# Mutating a minibinder against the YafQ toxin

The target was YafQ, the mRNA-degrading toxin of the YafQ-DinJ module from Gammaproteobacteria.

Target sequence: MKVMQTPRFQRAAKKLKRSQKADLDNAIRCLIEEPDIGDVKVGDLAGIRVYKFKMTGQLTLLAYRYDDGELTLTLLMLGSHENFYRDLKR

Starting binder: SKKKKKARRRRLARAAMAAFGEEGDYEFTEDDVDELEDDLDNVTTYDEEEIEEFLAAILFGGAALA

A model of the two together, with the target as the first chain:
Amino acid sequence: MKVMQTPRFQRAAKKLKRSQKADLDNAIRCLIEEPDIGDVKVGDLAGIRVYKFKMTGQLTLLAYRYDDGELTLTLLMLGSHENFYRDLKR
Amino acid sequence: SKKKKKARRRRLARAAMAAFGEEGDYEFTEDDVDELEDDLDNVTTYDEEEIEEFLAAILFGGAALA
Repeated sequence: MKVMQTPRFQRAAKKLKRSQKADLDNAIRCLIEEPDIGDVKVGDLAGIRVYKFKMTGQLTLLAYRYDDGELTLTLLMLGSHENFYRDLKR
Repeated sequence: SKKKKKARRRRLARAAMAAFGEEGDYEFTEDDVDELEDDLDNVTTYDEEEIEEFLAAILFGGAALA
């Protein structure tokens, strides 16, 4: 399997603290082992998935694409889920 | 071929932005789409044998791997 990352993903990862980077490392290892774990979000042709995980207690989003024909995992974007608070009763 | 690759990258960039907008309540502009489109032409690739090097770059910020 090949792994690719965008400069946008790389910049976001560099800004993380050491403990956050450890959580990201674990998340990426999970994706390498099971690329289908993320939720399919946009159209069959795009193949974009979002993997949600906690990074030092903060809900974090990782957008990626997996091409099983080329066995390639592309890490596209990384960001926090801080605007989730509108639904308080969950 | 080049035009088809560029169109594919643009579609992928829009899809990724839309996915984040649905999950994280992000608002992206056309400039963000253009930037990610260009980013997809400048990806860093790690073969199967290089995956541990890639993960080390994540953990250490890439200082030893530049």

No binder here was made or tested; all structures and binding effects are predictions.

## Design 1: L12I/F20M/L59R

In the binder's first helix, Leu12 touched target Ile48 and Arg65, and Phe20 covered target Leu61, Ala63, Met77 and their neighbours. Leu59, in the third helix, met target Ala22 and Asp25. The variant was predicted to bind more strongly and became the incumbent. Ile12 touched target Arg65 and Leu76, Met20 kept the core hydrophobic contacts, and Arg59 added a salt bridge to target Asp25. That pairing plausibly helped, though no mutation was isolated.

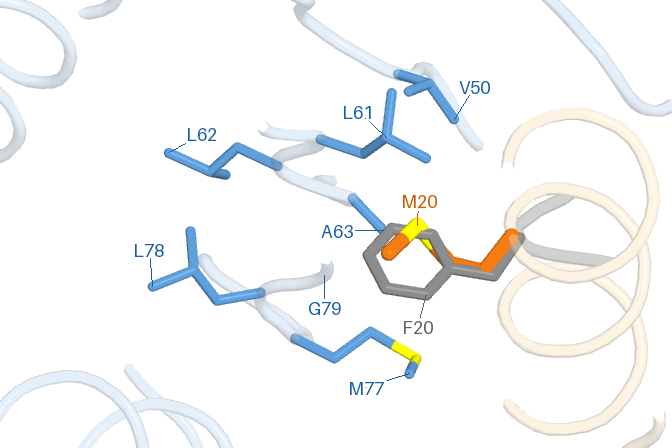
F20M near target Leu61, Ala63 and Met77, with the old side chain gray, the new one orange and target residues blue. In every panel, a dashed line is a polar contact in that particular model; the text counts only contacts that most of the models share.

## Design 2: A19M/N42F

Binder Ala19 rested on target Lys41, while loop residue Asn42 grazed target Pro7. The substitutions were predicted to be roughly neutral for affinity, so the incumbent stayed. Met19 also reached target Val40, Ile48, Arg49 and Val50, but Phe42 remained peripheral. Extra contact brought no evident gain.

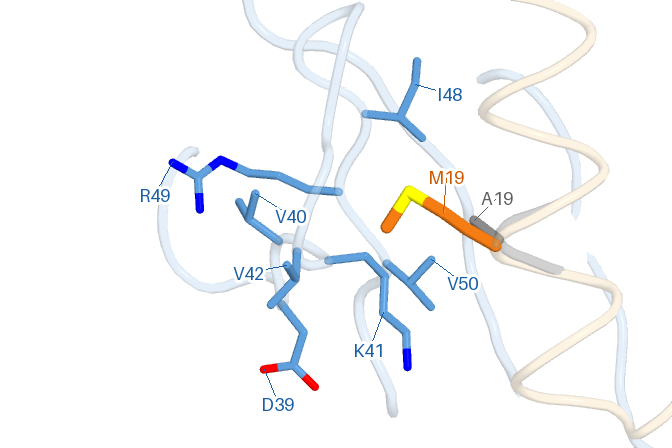
A19M near target Lys41, Ile48 and Val50.

## Design 3: E48A/L55F/G61R

Binder Glu48 skimmed target Met1, Leu55 lay against target Ile28 and Arg29, and Gly61's backbone hydrogen-bonded to target Lys21. Predicted binding strength shrank. Ala48 and Phe55 gained contacts, but Arg61 found no steady partner and binder Ile58 left target Leu24 and Asp25. The bulkier ring may have displaced the helix.

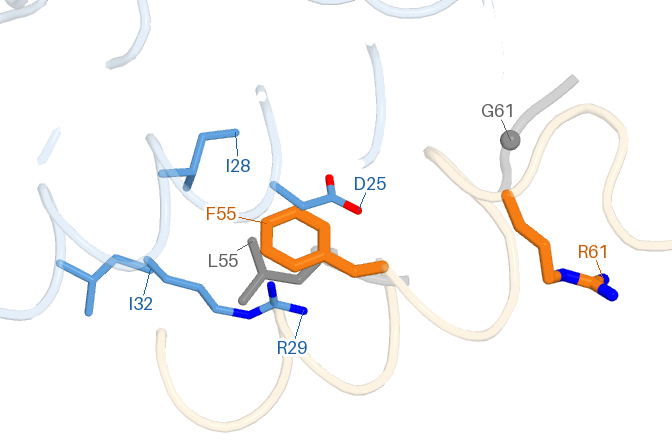
L55F and G61R with target Asp25, Ile28, Arg29 and Ile32.

## Design 4: F54Q/R59W

Binder Phe54 nestled among target Val3, Gln5, Ile28 and Leu75, and Arg59 paired with target Asp25. Against the incumbent, these mutations conferred diminished binding in the model. Gln54 made no lasting contact, and Trp59 moved to target Gln5 and Ile28. Losing both a hydrophobic anchor and a salt bridge was the likely cost.

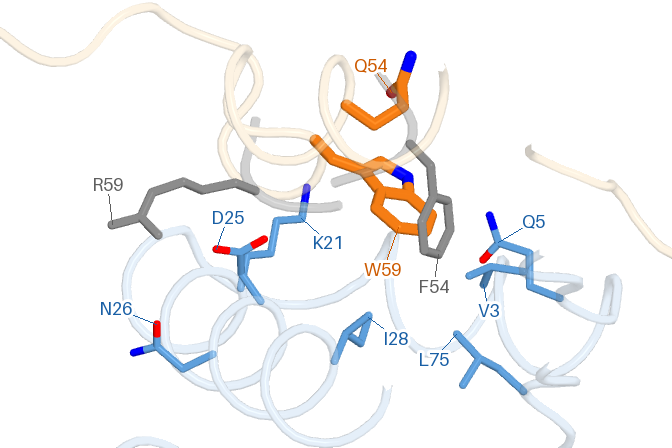
R59W and F54Q near target Val3, Asp25, Ile28 and Leu75.

## Design 5: A15P/I51V/E52M

Binder Ala15 touched target Ile48, Ile51 touched target Val3, and Glu52 formed a salt bridge with target Arg29. The variant was predicted to bind far less strongly. Val51 kept its partner, but the bridge and position 15's contact vanished as the binder shifted. Proline, lacking a backbone NH, may have distorted the first helix.

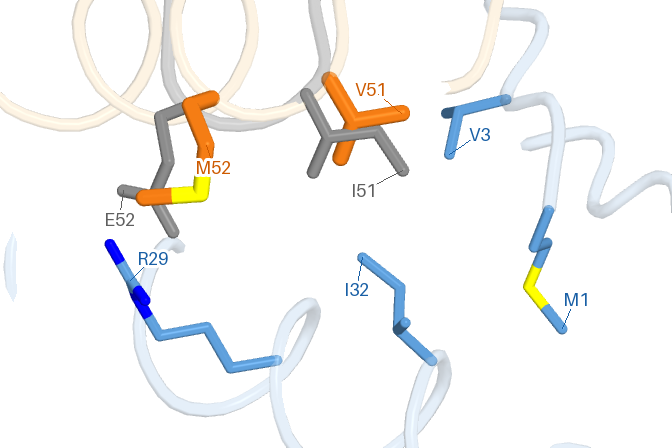
I51V and E52M near target Val3 and Arg29.

## Design 6: R11M/L40E/R59K

Binder Arg11 brushed target Leu45, Leu40 brushed target Thr6 and Leu76, and Arg59 paired with target Asp25. The substitutions sharply reduced predicted affinity. No reliable pose emerged, leaving the cause open, although lysine did preserve the charge at 59.

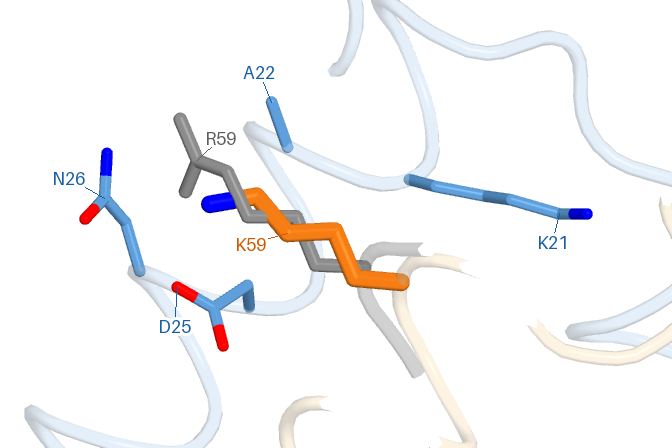
R59K near target Ala22 and Asp25.

## Design 7: E23F/V43N/G61Q

Binder Glu23 formed salt bridges with target Lys41 and Lys52, Val43 lay along target Met4, Gln5 and Thr6, and Gly61 bonded to target Lys21. Modelled binding strength fell steeply. In a shifted pose, Phe23 packed near the target's Lys52, Asn43 kept only target Thr6, and Gln61 had no stable partner. A neutral ring probably could not replace an acid between two lysines.

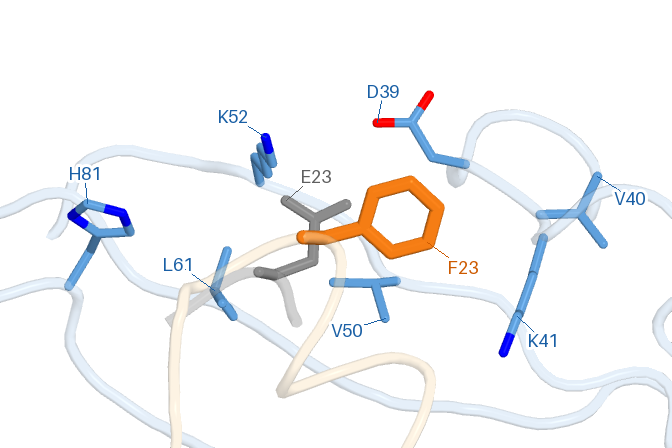
E23F near target Lys41, Val50 and Lys52.

## Design 8: M20F/V43P/F54M

Binder Met20 sat on target Leu61, Ala63 and Met77, Val43 on target Met4 through Thr6, and Phe54 on the target's Val3/Leu75 patch. The set conferred greatly diminished predicted binding. Phe20 touched more residues, but Pro43 kept only target Met4 and Met54 slid toward target Arg29 and Ile32. Since the starting binder also had Phe20, the other two mutations seemed likelier causes.

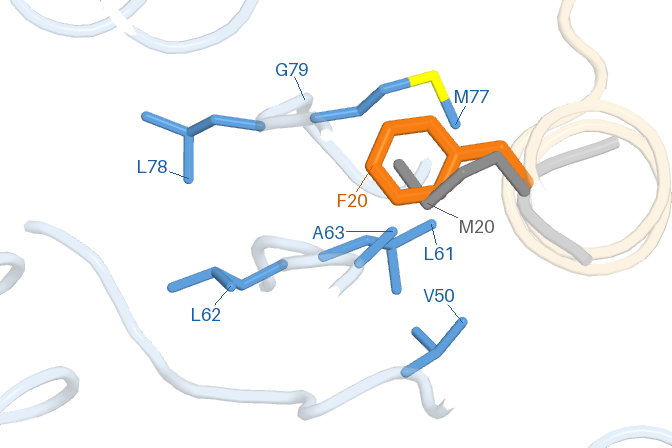
M20F near target Leu61, Ala63 and Met77.

## Design 9: F28L/E35R/F54Q

Binder Phe28 touched target Met77, Glu35 paired with target Arg8 and Arg11, and Phe54 filled its hydrophobic patch. The variant was expected to bind far more weakly. The pose changed, Leu28 lost contact, Arg35 only grazed target Arg8, and Gln54 moved to target Arg29. Placing a positive charge opposite arginines probably compounded the lost packing.

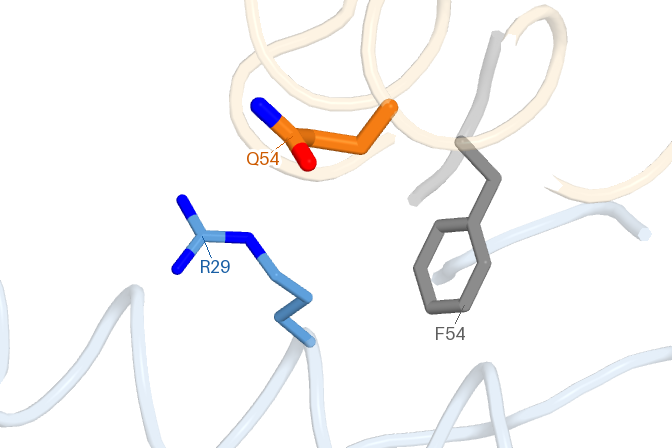
F54Q near target Arg29, with the old binder laid onto the new pose.

## Design 10: E23Q/E35P/E48L

Binder Glu23 and Glu35 engaged the target's lysine and arginine pairs, respectively, while Glu48 hardly touched target Met1. The substitutions greatly reduced computed affinity. There was no trustworthy pose to inspect, but removing two salt-bridging acids and putting proline in the second helix were plausible causes.

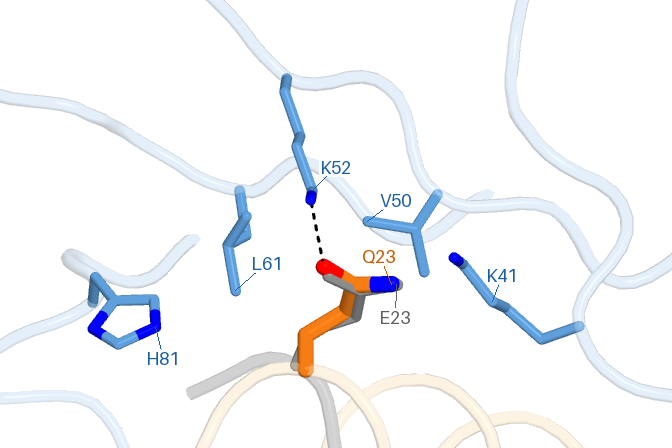
E23Q near target Lys41 and Lys52.

## Design 11: F28M/E48V/L55E

Binder Phe28 met target Met77, Glu48 skimmed target Met1, and Leu55 covered target Ile28 and Arg29. Predicted binding strength dropped sharply. Met28 lost contact, while Val48 reached target Val3 and Ile32. Glu55 paired with target Arg29 as binder Glu52 let go, and sat close to target Asp25, likely trading hydrophobic packing for repulsion.

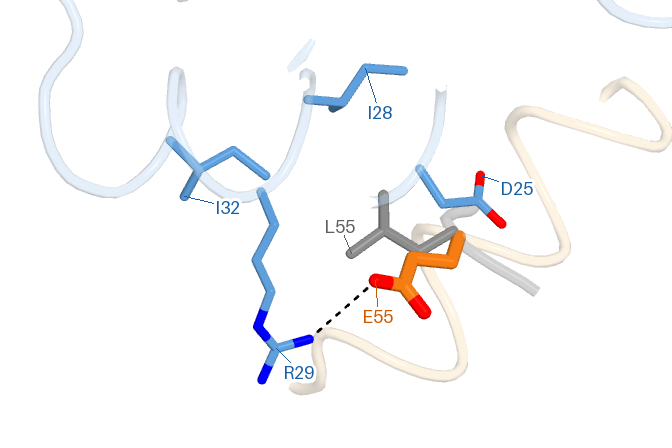
L55E near target Asp25, Ile28 and Arg29.

## Design 12: Y26F/E48G/E49P

Binder loop residue Tyr26 hydrogen-bonded to the backbone of target Ser80. In the third helix, Glu48 scarcely touched target Met1 and Glu49 had no regular partner. Together, the mutations conferred weaker modelled binding. Phe26 rested on target Gly79, Gly48 and Pro49 held nothing, and binder Ile51 and Glu52 lost their target contacts. Adjacent glycine and proline may have unsettled that helix.

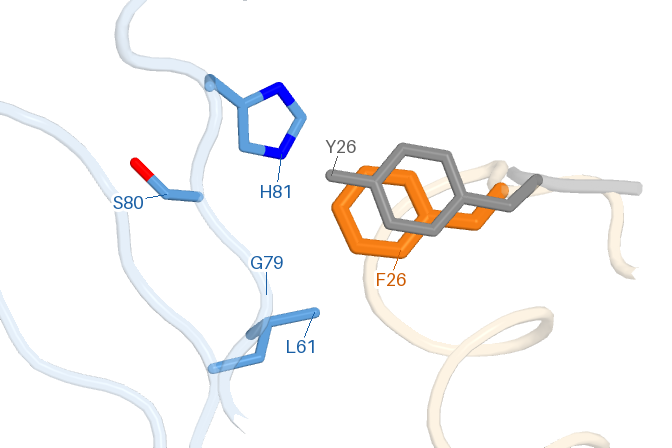
Y26F near target Gly79, Ser80 and His81.

## Design 13: M20H/E35L/E48A

Binder Met20 occupied the target's Leu61/Ala63/Met77 surface, Glu35 paired with target Arg8 and Arg11, and Glu48 brushed target Met1. The variant was predicted to bind much less strongly. The binder shifted, His20 disengaged and Leu35 made only glancing contact, though Ala48 gained a backbone bond to target Met1. Polar histidine probably suited the greasy surface poorly, and leucine could not form salt bridges.

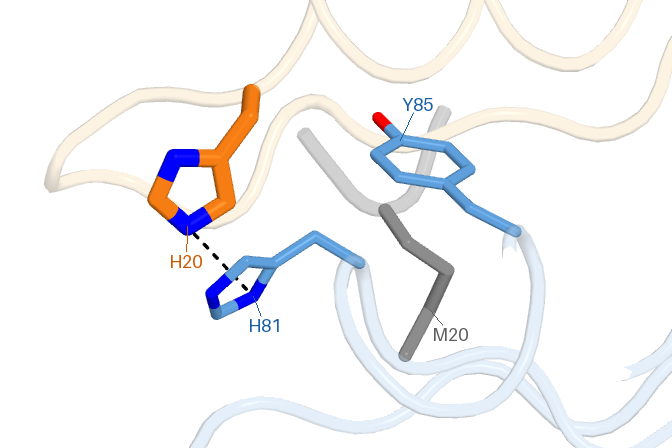
M20H with target His81 and Tyr85, the old binder laid onto the new pose.

## Design 14: T44V/E52N/R59E

Binder strand residue Thr44 shared a backbone hydrogen bond with target Gln5, while Glu52 and Arg59 paired with target Arg29 and Asp25. The substitutions reduced predicted affinity. Val44 kept the backbone bond, but both salt bridges disappeared and Glu59 faced target Asp25, suggesting an electrostatic penalty.

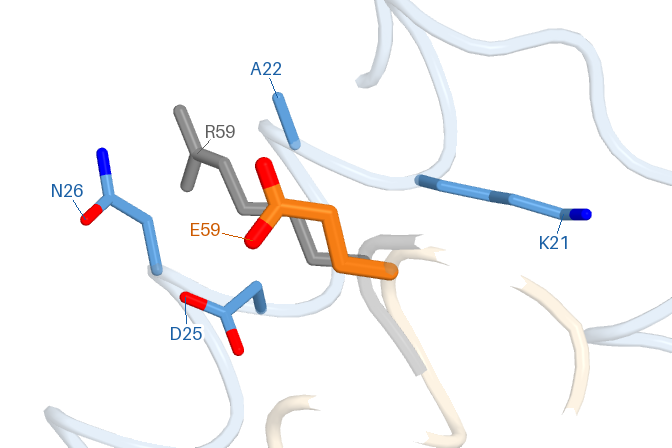
R59E near target Ala22 and Asp25.

## Design 15: M17I/Y26F/V43L

Binder Met17 touched target Met77, Tyr26 bonded to target Ser80, and Val43 lay along target Met4 through Thr6. Predicted binding strength grew, making this the incumbent. Ile17 kept its partner, Phe26 spread over target Gly79, Ser80 and His81, and Leu43 reached target Thr74. Better packing may have outweighed the lost hydrogen bond. Y26F had also appeared in design 12, so it guaranteed nothing alone.

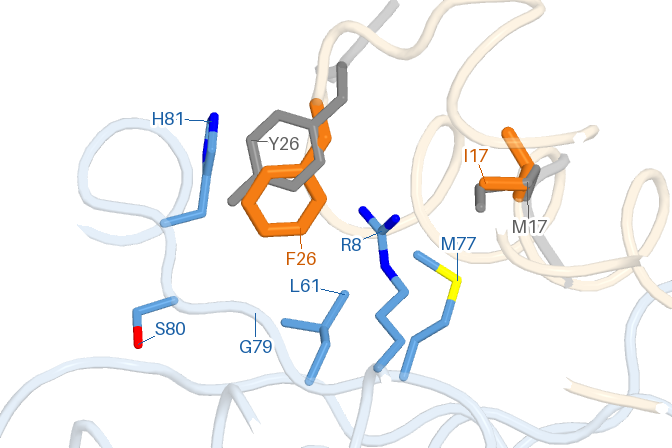
Y26F and M17I near target Met77, Gly79, Ser80 and His81.

## Design 16: A16G/G24P/I51L

Binder Ala16 touched target Ile48, Gly24's backbone bonded to target His81, and Ile51 met target Val3. Against the new incumbent, the mutations conferred far poorer computed binding. Leu51 held on, but Gly16 lost contact, Pro24 lost the bond, and binder Glu23 released target Lys41. Glycine and proline likely destabilized the first helix.

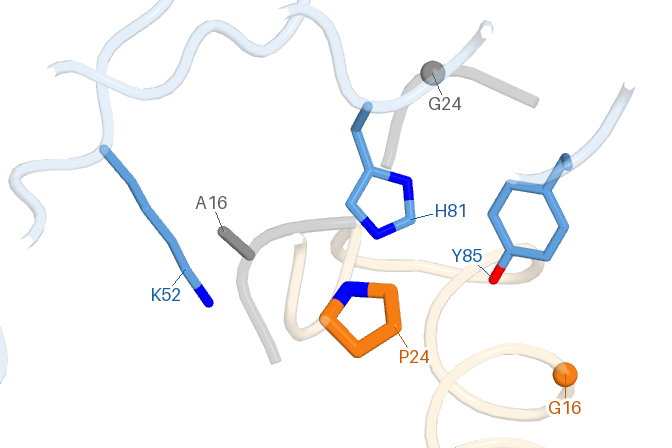
G24P and A16G with target Lys52, His81 and Tyr85, the old binder laid onto the new pose.

## Design 17: D25T/E48M

Binder Asp25 and Glu48 only grazed target His81 and Met1, respectively. The variant was predicted to bind far less strongly. Thr25 brushed target Tyr85, Met48 packed against target Met1, and binder Gly24 lost its bond to target His81. These modest changes did not explain so large a drop.

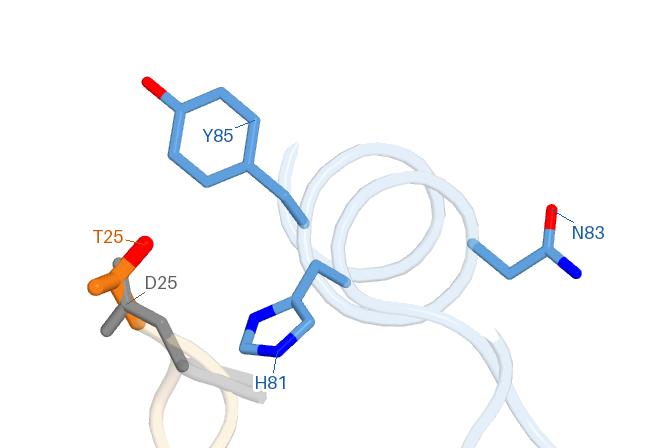
D25T near target His81, Asn83 and Tyr85.

## Design 18: G21A/G24A

In the binder's first helix, Gly21 had no steady target contact and Gly24 bonded to target His81. The substitutions enhanced predicted affinity, giving a new incumbent. Ala21 remained free, Ala24 and binder Met20 packed against target Phe84, and binder Glu23 took over the backbone bond to His81. Alanine favors helices more than glycine does, so stiffening may have helped alongside the packing.

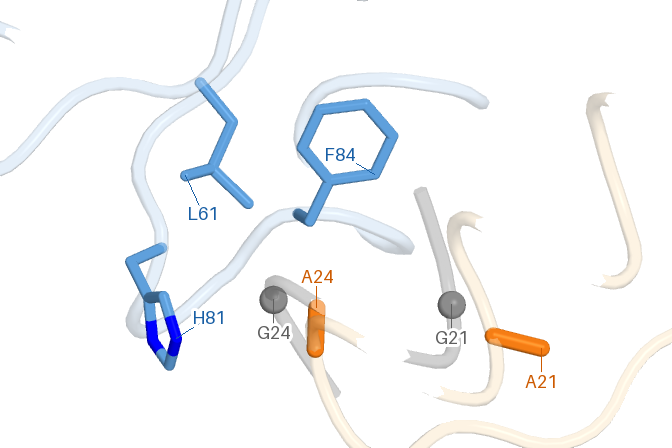
G24A and G21A with target Leu61, His81 and Phe84.

## Design 19: I17M/L43V/T44I

Binder Ile17 touched target Met77, Leu43 spanned target Met4, Thr6 and Thr74, and Thr44 bonded to target Gln5. Expected binding strength shrank markedly. Met17 and Ile44 preserved those interactions, but Val43 no longer reached target Thr74, and binder Met20 and Ala24 left target Phe84. Reversing two of design 15's mutations may have loosened the fit, although T44I could also have contributed.

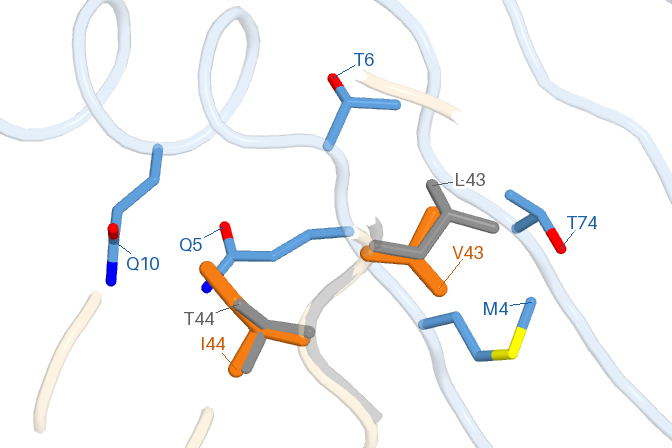
L43V and T44I near target Met4, Gln5, Thr6 and Thr74.

## What YafQ wants from a binder

The best was design 18, combining L12I/F20M/L59R, M17I/Y26F/V43L and G21A/G24A, with a confidently modelled interface and far better predicted binding than the start.

Final binder: SKKKKKARRRRIARAAIAAMAEEADFEFTEDDVDELEDDLDNLTTYDEEEIEEFLAAIRFGGAALA

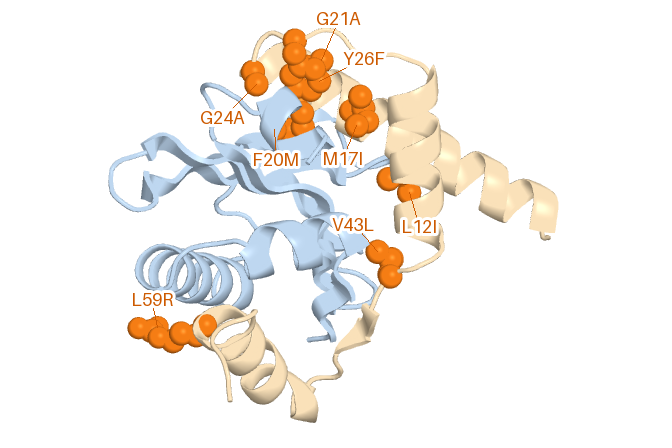
The final complex, with the target pale blue, the binder pale orange and side chains differing from the start as orange spheres.

Mutations always came in groups, so individual preferences remain inferences. The predictions favored hydrophobic binder residues in two regions. Ile17, Met20, Ala24 and Phe26 covered the target surface running from Leu61 and Met77 to Phe84 and Tyr85. Ile51, Phe54, Leu55 and Ile58 covered the one around target Val3, Ile28 and Leu75. Between them, binder Leu43 reached target Thr74, and Thr44 and Tyr46 made backbone bonds to target Gln5 and Val3.

They also favored matched charges: binder Glu23 against target Lys41 and Lys52, Glu35 against target Arg8, Glu52 against target Arg29, and Arg59 against target Asp25. They disfavored designs that put polar residues at binder positions 20, 54 or 55, removed those salt bridges, or introduced proline or glycine into the helices.